Design review of a nanobody against a HicB-like antitoxin

The target is a bacterial protein containing a HicB-like antitoxin domain, of the kind found in toxin-antitoxin systems.

Target sequence: MSYKIDVVIEKDADGYYAYCPALKGCQTQGDTLEEVQANIKEAIELYLSTLSEEEKQALQKQEVLTMTLEMQVA

The site is a helical face with a short stretch of strand beside it, and the binder is a 119-residue nanobody.

Starting design: EVQLLESGGGEVQPGGSLRLSCAASGFTDIDRPTSWYRQAPGKQREWVSVIFRSGGTQYAESVKGRFTISRDNAKNTLYLQMSSLRAEDTAVYYCAKLDYTDGSVEIYWGQGTLVTVKP

Predicted starting complex, target first:
Amino acid sequence: MSYKIDVVIEKDADGYYAYCPALKGCQTQGDTLEEVQANIKEAIELYLSTLSEEEKQALQKQEVLTMTLEMQVA
Amino acid sequence: EVQLLESGGGEVQPGGSLRLSCAASGFTDIDRPTSWYRQAPGKQREWVSVIFRSGGTQYAESVKGRFTISRDNAKNTLYLQMSSLRAEDTAVYYCAKLDYTDGSVEIYWGQGTLVTVKP
Repeated sequence: MSYKIDVVIEKDADGYYAYCPALKGCQTQGDTLEEVQANIKEAIELYLSTLSEEEKQALQKQEVLTMTLEMQVA
Repeated sequence: EVQLLESGGGEVQPGGSLRLSCAASGFTDIDRPTSWYRQAPGKQREWVSVIFRSGGTQYAESVKGRFTISRDNAKNTLYLQMSSLRAEDTAVYYCAKLDYTDGSVEIYWGQGTLVTVKP
């Protein structure tokens, strides 16, 4: 069964951090973008492989929507 | 025929140390992520640690700084060095390994090894 999983990657001075809004606790860090992309994919594979069939079905019904807002503050 | 065989469990005093081993055989991709899980009596199985193909490691918050995962690819063996053990670490510890089969990734489990931290 194929799953589409959204990943958010953040970069700061300490490196890269990746997490999955739909998968609680599924996250990883790395020093390079390539490393964190590979590690989060492996983390997702592990996470999904441990889910029950009920949990997988609930996941397939979930949507993750993102948007970008430009805000002006003083 | 894939197999994962855990060993090294036993009884230990609080603050003590144990080293768990997980010998793997029959896997197609020996570099796929390998991980430790544990299940305390009456509780759900919880993730403890993982070592990725890259060699990078990651730990559950409850064990950070106390447990160290490592592997020896020449021996096809995964280790979990546990120190500063607490009563809440009492559980059956399982190793789990991903392998590639026929276009998909599957997880395989060992039978578990019991760790008891005496009160």

Residues are numbered sequentially along each chain, without an antibody numbering scheme. All structures here are predicted, and the binding outcomes are computed from them rather than measured.

The target's helical face offers acidic Glu35, Glu42 and Glu45, polar Asn39, Ser49 and Thr50, and nonpolar Ala43 and Leu46. The strand contributes Gln27, Thr28 and Gln29.

In the starting binder's CDR1, Arg32 forms a salt bridge with target Glu45, and Pro33 rests on Glu42. In CDR2, Val50 meets target Leu46, Phe52 covers Asn39, Glu42 and Ala43, and Arg53 holds Glu42 through a salt bridge and a backbone hydrogen bond. Ser54 hydrogen-bonds to target Asn39, and Gln58 to Thr28 and the Gln27 backbone. In CDR3, Leu98 lies against target Glu45 and Leu46, and Ile107 against Ser49. Framework residues Tyr37 and Trp109 both meet target Thr50, with Tyr37 also reaching Leu46.

Round 1 tries Phe52Ile in CDR2. My expectation from the model is that it weakens binding relative to the start. The phenylalanine ring spans target Asn39, Glu42 and Ala43, whereas the isoleucine variant cannot be placed reliably on the target. A smaller, branched side chain probably cannot cover the same stretch of helix. The starting design stays.

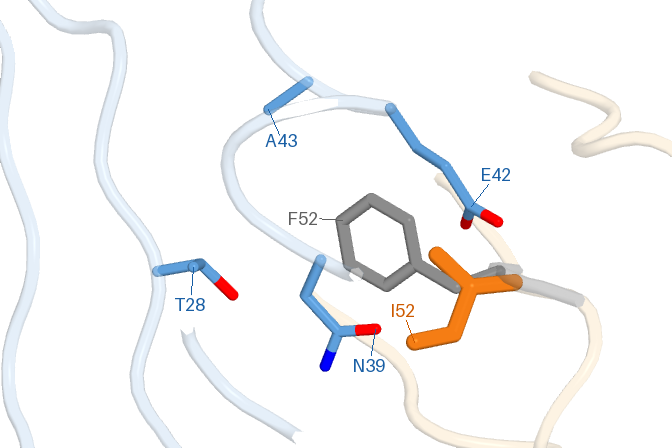
Phe52Ile is laid onto the earlier pose beside target Thr28, Asn39, Glu42 and Ala43, with the old side chain gray, the new one orange and target residues blue. Throughout, dashed lines are the polar contacts of just the one model drawn; the description keeps to bonds found in a majority of the models.

Round 2 tries Gly56Thr in CDR2. Predicted affinity: an improvement over the best design so far. Glycine has no stable contact, while threonine hydrogen-bonds to target Glu35 and Asn39, so its hydroxyl seems to suit this polar end of the site. Elsewhere, binder Phe52 picks up target Thr28 and binder Tyr100 picks up Glu45, while binder Tyr37 loses Leu46. The edit is carried forward.

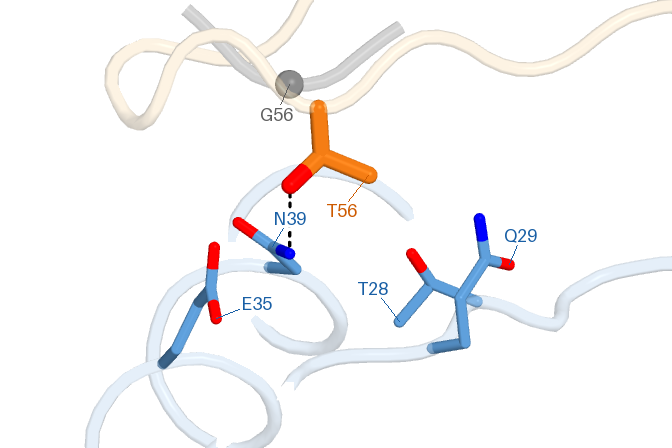
Gly56Thr is shown with target Thr28, Gln29, Glu35 and Asn39.

Round 3 tries Ile107Leu in CDR3. According to the structural model, binding is essentially unaffected. Leucine sits against target Ser49 just as isoleucine does, as is reasonable for nonpolar side chains of equal size. Binder Tyr100 loses its contact with target Glu45 at no evident cost. The edit is not kept.

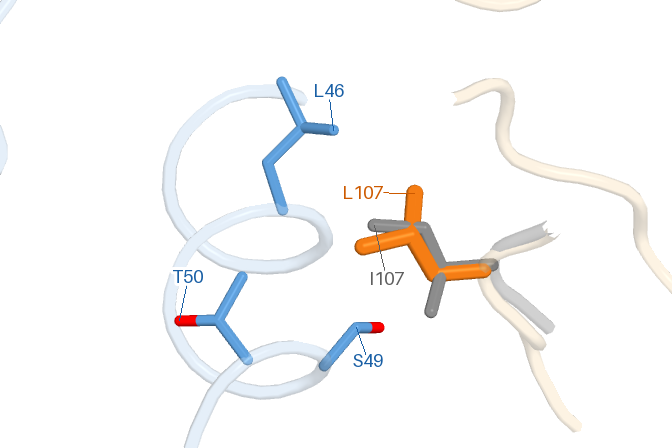
Ile107Leu is shown with target Leu46, Ser49 and Thr50.

Round 4 tries Ile107Gln. Introduced into the best design so far, it produces a large loss in predicted binding. Isoleucine rests on target Ser49, but with glutamine no dependable complex emerges. Although serine is polar, target Leu46 is close by, and an amide may be costly to bury there without hydrogen-bond partners. Isoleucine stays.

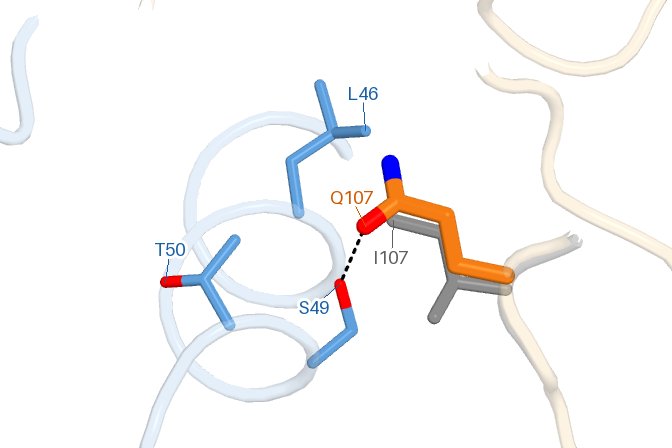
Ile107Gln is shown with target Leu46, Ser49 and Thr50.

Round 5 tries Leu98Arg in CDR3. The computed outcome, against the best design so far, is a large loss. Leucine fits against target Glu45 and Leu46, and the arginine variant has no trustworthy pose. The nearby glutamates might seem to invite a positive charge, but this position appears to need nonpolar packing instead. Leucine is retained.

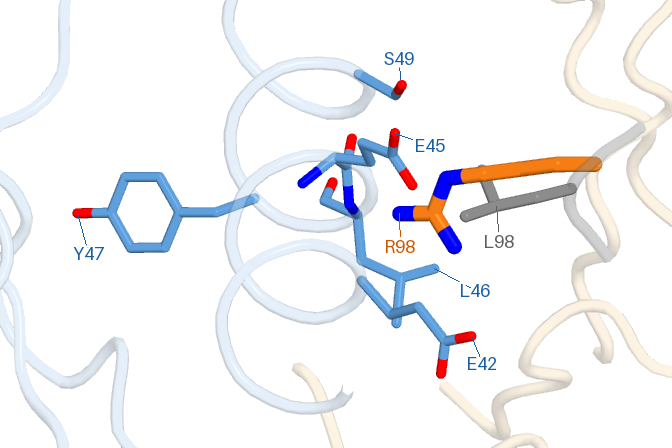
Leu98Arg is laid onto the earlier pose beside target Glu42, Glu45, Leu46, Tyr47 and Ser49.

Round 6 assesses Thr34Met + Ile107Leu, in CDR1 and CDR3, and the variant is predicted to bind more strongly than the best design so far. Position 34 has no stable target contact before or after. Leu107 keeps target Ser49 and now also reaches Leu46, while binder Tyr100 again loses Glu45. Since Ile107Leu alone is neutral in round 3, Met34 seems to matter, by itself or together with the leucine, perhaps through packing within the binder. Both edits are carried forward.

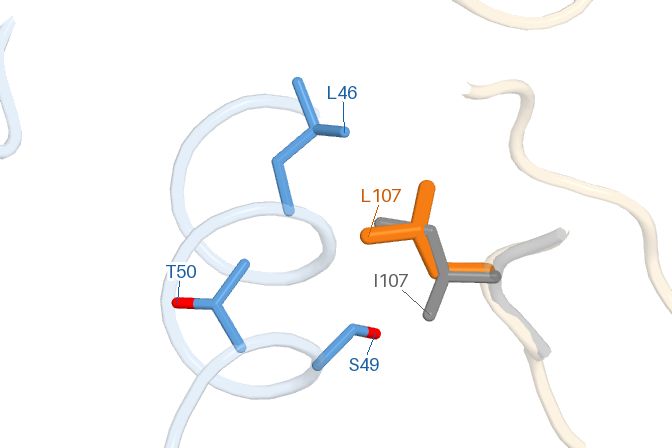
The Ile107Leu edit of this pair is shown with target Leu46, Ser49 and Thr50.

Round 7 tries Phe52Ser + Thr56Ser, both in CDR2. My reading of the prediction is that the pair greatly weakens binding. Beforehand, Phe52 covers target Thr28, Asn39, Glu42 and Ala43, and Thr56 hydrogen-bonds to Asn39, though no longer to Glu35. Afterwards the binder's placement is uncertain. Losing the ring is a plausible cause given round 1, but the two edits are not separated here. Neither is kept.

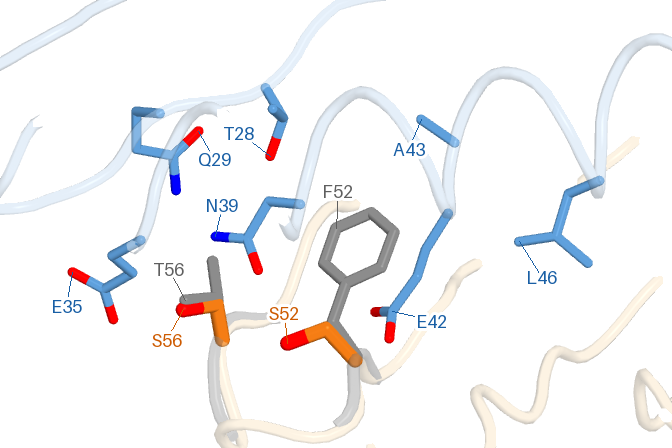
Phe52Ser + Thr56Ser is laid onto the earlier pose beside target Thr28, Gln29, Glu35, Asn39, Glu42, Ala43 and Leu46.

Round 8 tries Pro33His + Leu98Ser, in CDR1 and CDR3. Predicted affinity: a steep decline from the best design so far. Pro33 rests on target Glu42 and Leu98 on Glu45 and Leu46, while the variant finds no convincing fit. Histidine may crowd the helix and serine may leave a gap over Leu46, and either could be responsible. Both are dropped.

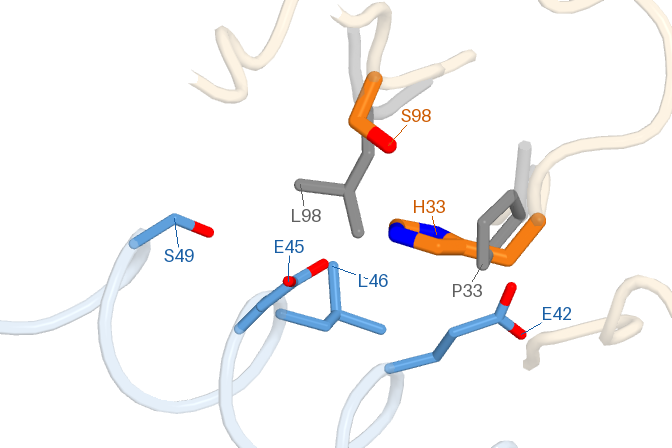
Pro33His + Leu98Ser is shown with target Glu42, Glu45, Leu46 and Ser49.

Round 9 tries Thr57Glu in CDR2. According to the model, it leaves binding about where it was. Threonine only grazes target Gln29, and glutamate makes no lasting contact, so the added charge probably points away from the interface. Threonine stays.

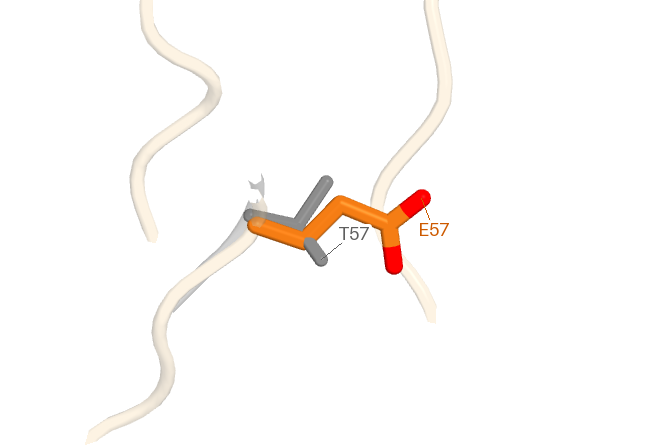
Thr57Glu is shown with no target residue close enough to draw.

Round 10 tries Pro33Ala in CDR1. Introduced into the best design so far, it produces a gain in predicted binding. Alanine keeps the packing against target Glu42 and adds a backbone hydrogen bond to it. Proline lacks a backbone NH, so the likely explanation is that alanine supplies this donor while remaining small. Binder Leu98 also gains contact with Glu42, and binder Arg53 gives up its salt bridge to that residue. The edit is carried forward.

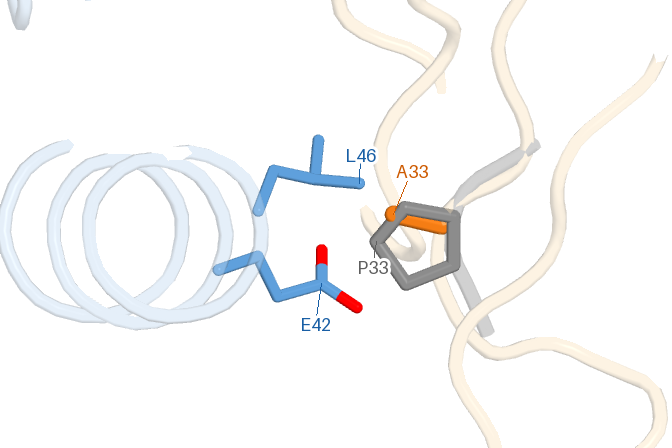
Pro33Ala is shown with target Glu42 and Leu46.

Round 11 tries Thr101Val in CDR3. The modelled outcome, compared with the best design so far, is a wash. Neither residue engages the target consistently, so trading a hydroxyl for a methyl has little to act on. Binder Leu98 loses target Glu42 and binder Leu107 loses Leu46, without apparent penalty. The edit is not kept.

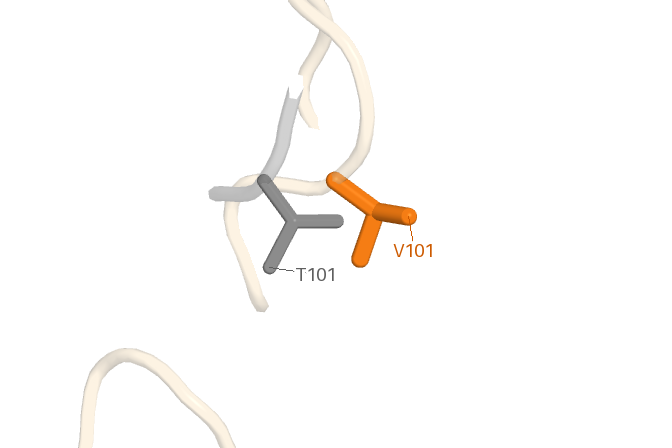
Thr101Val is shown with no target residue close enough to draw.

Round 12 assesses Ser35Leu + Phe52Met, in CDR1 and CDR2, and the variant is predicted to bind far less strongly than the best design so far. Ser35 just brushes target Leu46, and Phe52 spreads over Thr28, Asn39, Glu42 and Ala43. With both replaced, no reliable complex is found. Leucine may be too large for the space, or flexible methionine may be a poor substitute for a flat ring. Both are dropped.

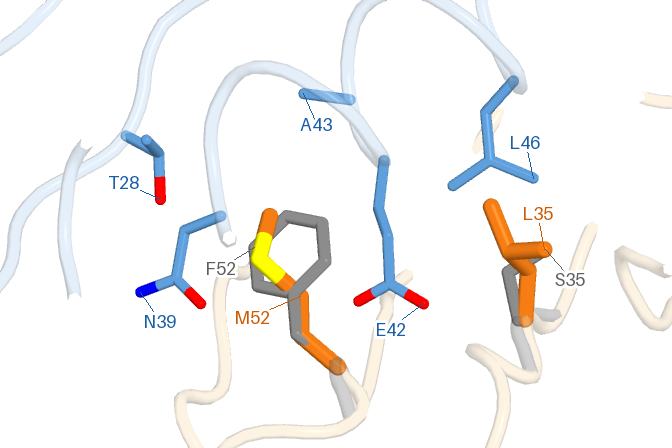
Ser35Leu + Phe52Met is laid onto the earlier pose beside target Thr28, Asn39, Glu42, Ala43 and Leu46.

Round 13 tries Ile30Asp in CDR1. My expectation from the model is that binding is about unchanged. Position 30 has no regular contact with the target in either form, which may be why so different a side chain is tolerated. Binder Arg32 gains a salt bridge with target Glu42, without clear benefit. Isoleucine stays.

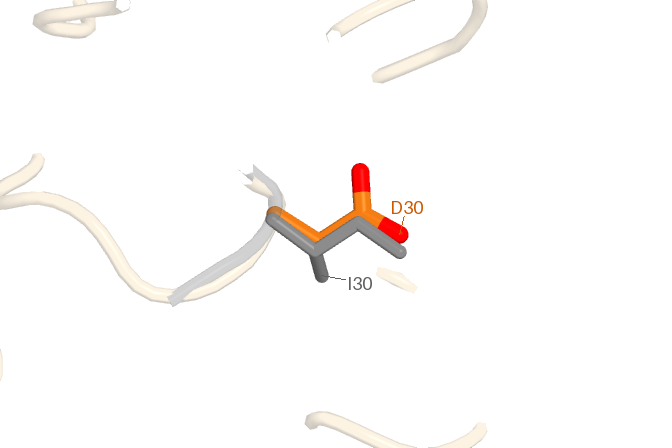
Ile30Asp is shown with no target residue close enough to draw.

Round 14 tries Ala33His. Predicted affinity: a sharp decline from the best design so far. Alanine both touches target Glu42 and makes a backbone hydrogen bond to it, whereas the histidine variant cannot be positioned with confidence. Histidine also has a backbone NH, so bulk is the likelier problem, consistent with round 8 and with compact proline being accommodated. Alanine is retained.

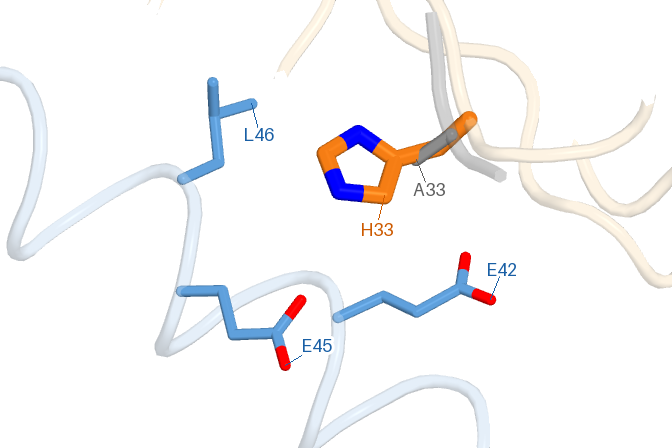
Ala33His is shown with target Glu42, Glu45 and Leu46.

Round 15 tries Arg32Phe + Leu98Val, in CDR1 and CDR3. According to the structural model, the pair greatly decreases binding. Arg32 forms a salt bridge with target Glu45, and Leu98 lies across Glu42, Glu45 and Leu46, but the variant has no settled pose. Phenylalanine replaces a charge with a bulky ring, and valine shortens the reach toward the helix. Their effects cannot be told apart, and neither is kept.

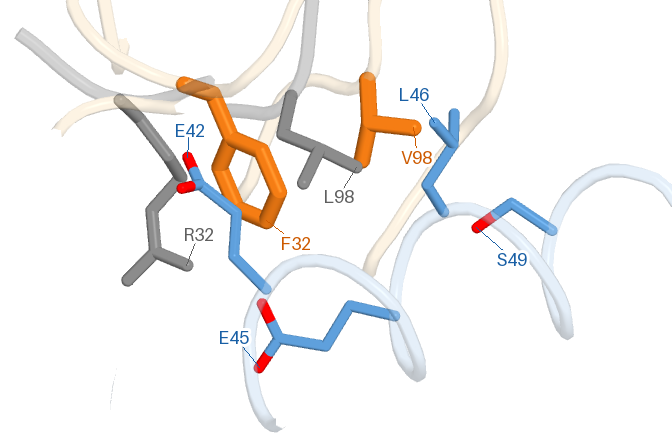
Arg32Phe + Leu98Val is shown with target Glu42, Glu45, Leu46 and Ser49.

Round 16 tries Arg32Asn. Placed in the best design so far, it produces no net change in predicted binding. The salt bridge to target Glu45 disappears and asparagine only skims Glu42, while binder Tyr100 gains a hydrogen bond to Glu45 that may compensate. The charge therefore looks dispensable, which suggests that the loss in round 15 comes from the valine, the added ring or both. Arginine stays.

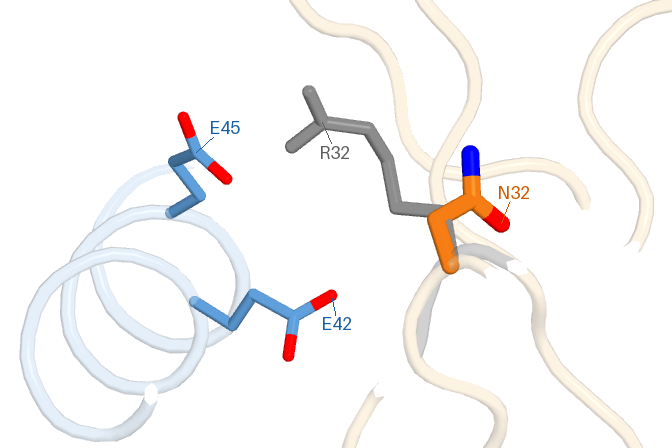
Arg32Asn is shown with target Glu42 and Glu45.

Round 17 tries Tyr100Asp in CDR3. The computed outcome, relative to the best design so far, is a gain. Neither residue holds a stable target contact here, but binder Arg32 adds a salt bridge with target Glu42. Aspartate might help orient that arginine. However, the same bridge appears without benefit in round 13, so the contacts do not fully explain the result. The edit is carried forward.

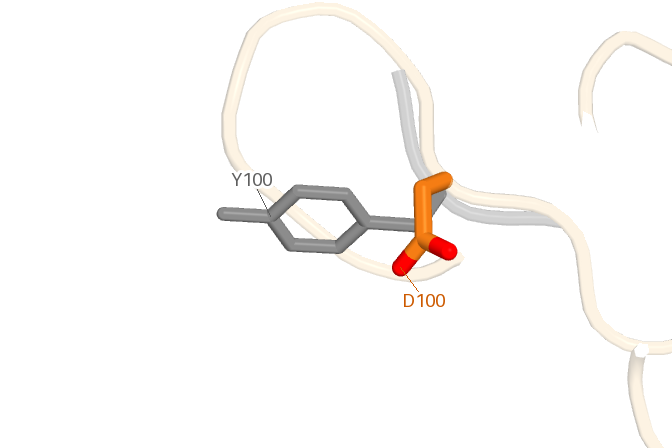
Tyr100Asp is shown with no target residue close enough to draw.

Round 18 assesses Val105Thr in CDR3, and the variant is predicted to bind about as strongly as the best design so far. Threonine, similar in shape to valine, preserves the packing against target Glu45 and adds a hydrogen bond to it. Binder Asp100 now lies close to that same glutamate, and repulsion between the two may offset the new bond. Valine stays.

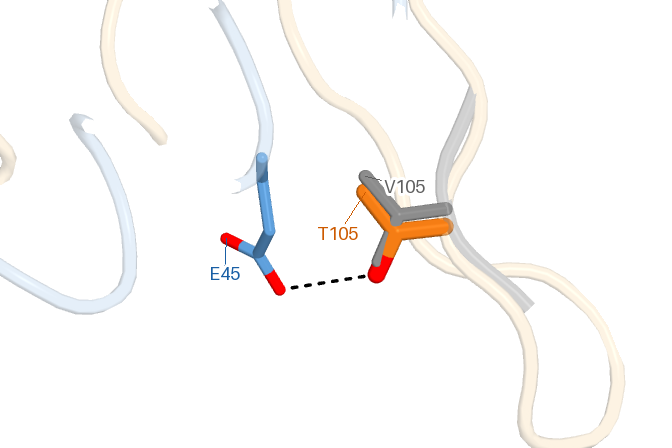
Val105Thr is shown with target Glu45.

Round 19 tries Gln58Asn in CDR2. My reading of the prediction is that binding stays much the same. The shorter amide still packs against and hydrogen-bonds to target Thr28, but trades the bond to the Gln27 backbone for one to Gln29. Binder Thr57 adds a backbone hydrogen bond to Gln29, and binder Thr56 settles against Asn39. The strand appears to accept either arrangement. Glutamine stays.

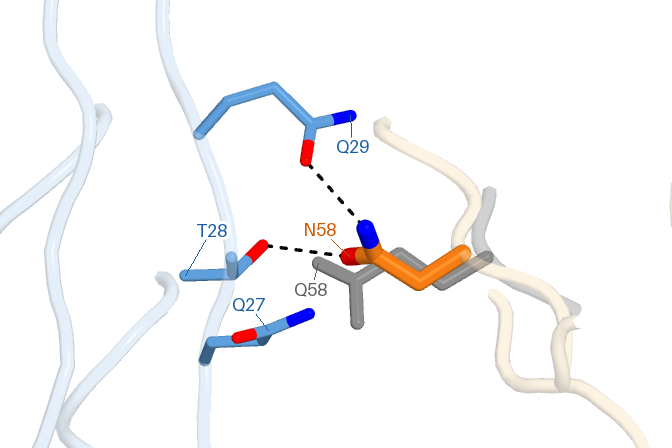
Gln58Asn is shown with target Gln27, Thr28 and Gln29.

The best design of the series is the round 17 variant, which carries Pro33Ala + Thr34Met + Gly56Thr + Tyr100Asp + Ile107Leu. It ranks far above the start in predicted binding, and its interface is modelled with confidence.

Final design: EVQLLESGGGEVQPGGSLRLSCAASGFTDIDRAMSWYRQAPGKQREWVSVIFRSGTTQYAESVKGRFTISRDNAKNTLYLQMSSLRAEDTAVYYCAKLDDTDGSVELYWGQGTLVTVKP

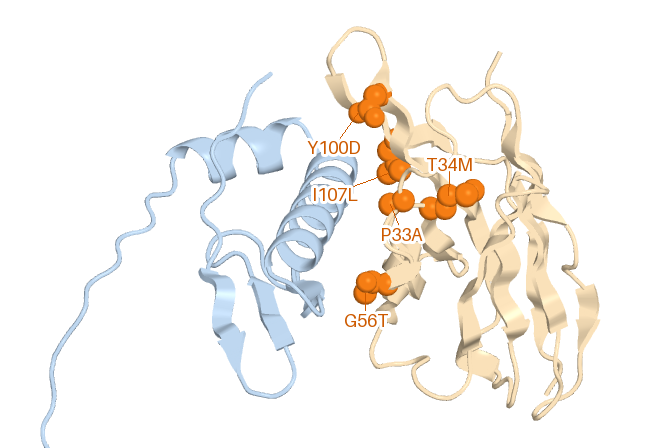
The whole final complex is shown with the target pale blue, the binder pale orange and the side chains that differ from the start as orange spheres.

For this target, the predictions favor close nonpolar packing along the helix. Binder position 52 does best with phenylalanine, spanning target Thr28, Asn39, Glu42 and Ala43. Position 98 does best with leucine, across Glu42, Glu45 and Leu46, and position 107 with leucine or isoleucine by Ser49. Binder Val50 on target Leu46, and Tyr37 and Trp109 on Thr50, complete this surface, though none of them is varied here.

Around that packing, the predictions favor small residues that can hydrogen-bond: alanine at binder position 33, with its backbone available to target Glu42, and threonine at 56, joining binder Ser54 at target Asn39. Either glutamine or asparagine at 58 suits the strand, and either valine or threonine at 105 suits Glu45. Binder Met34 and Asp100 are worth retaining, although their roles seem indirect. Individual salt bridges appear to matter less than the acidic surface would suggest, and the edits tried at 30, 57 and 101 make little difference.

The predictions argue against isoleucine at 52, arginine at 98, glutamine at 107 and histidine at 33. More broadly, every variant that replaces binder Phe52 or Leu98 is predicted to bind worse, although several of these carry a second edit that may share the blame.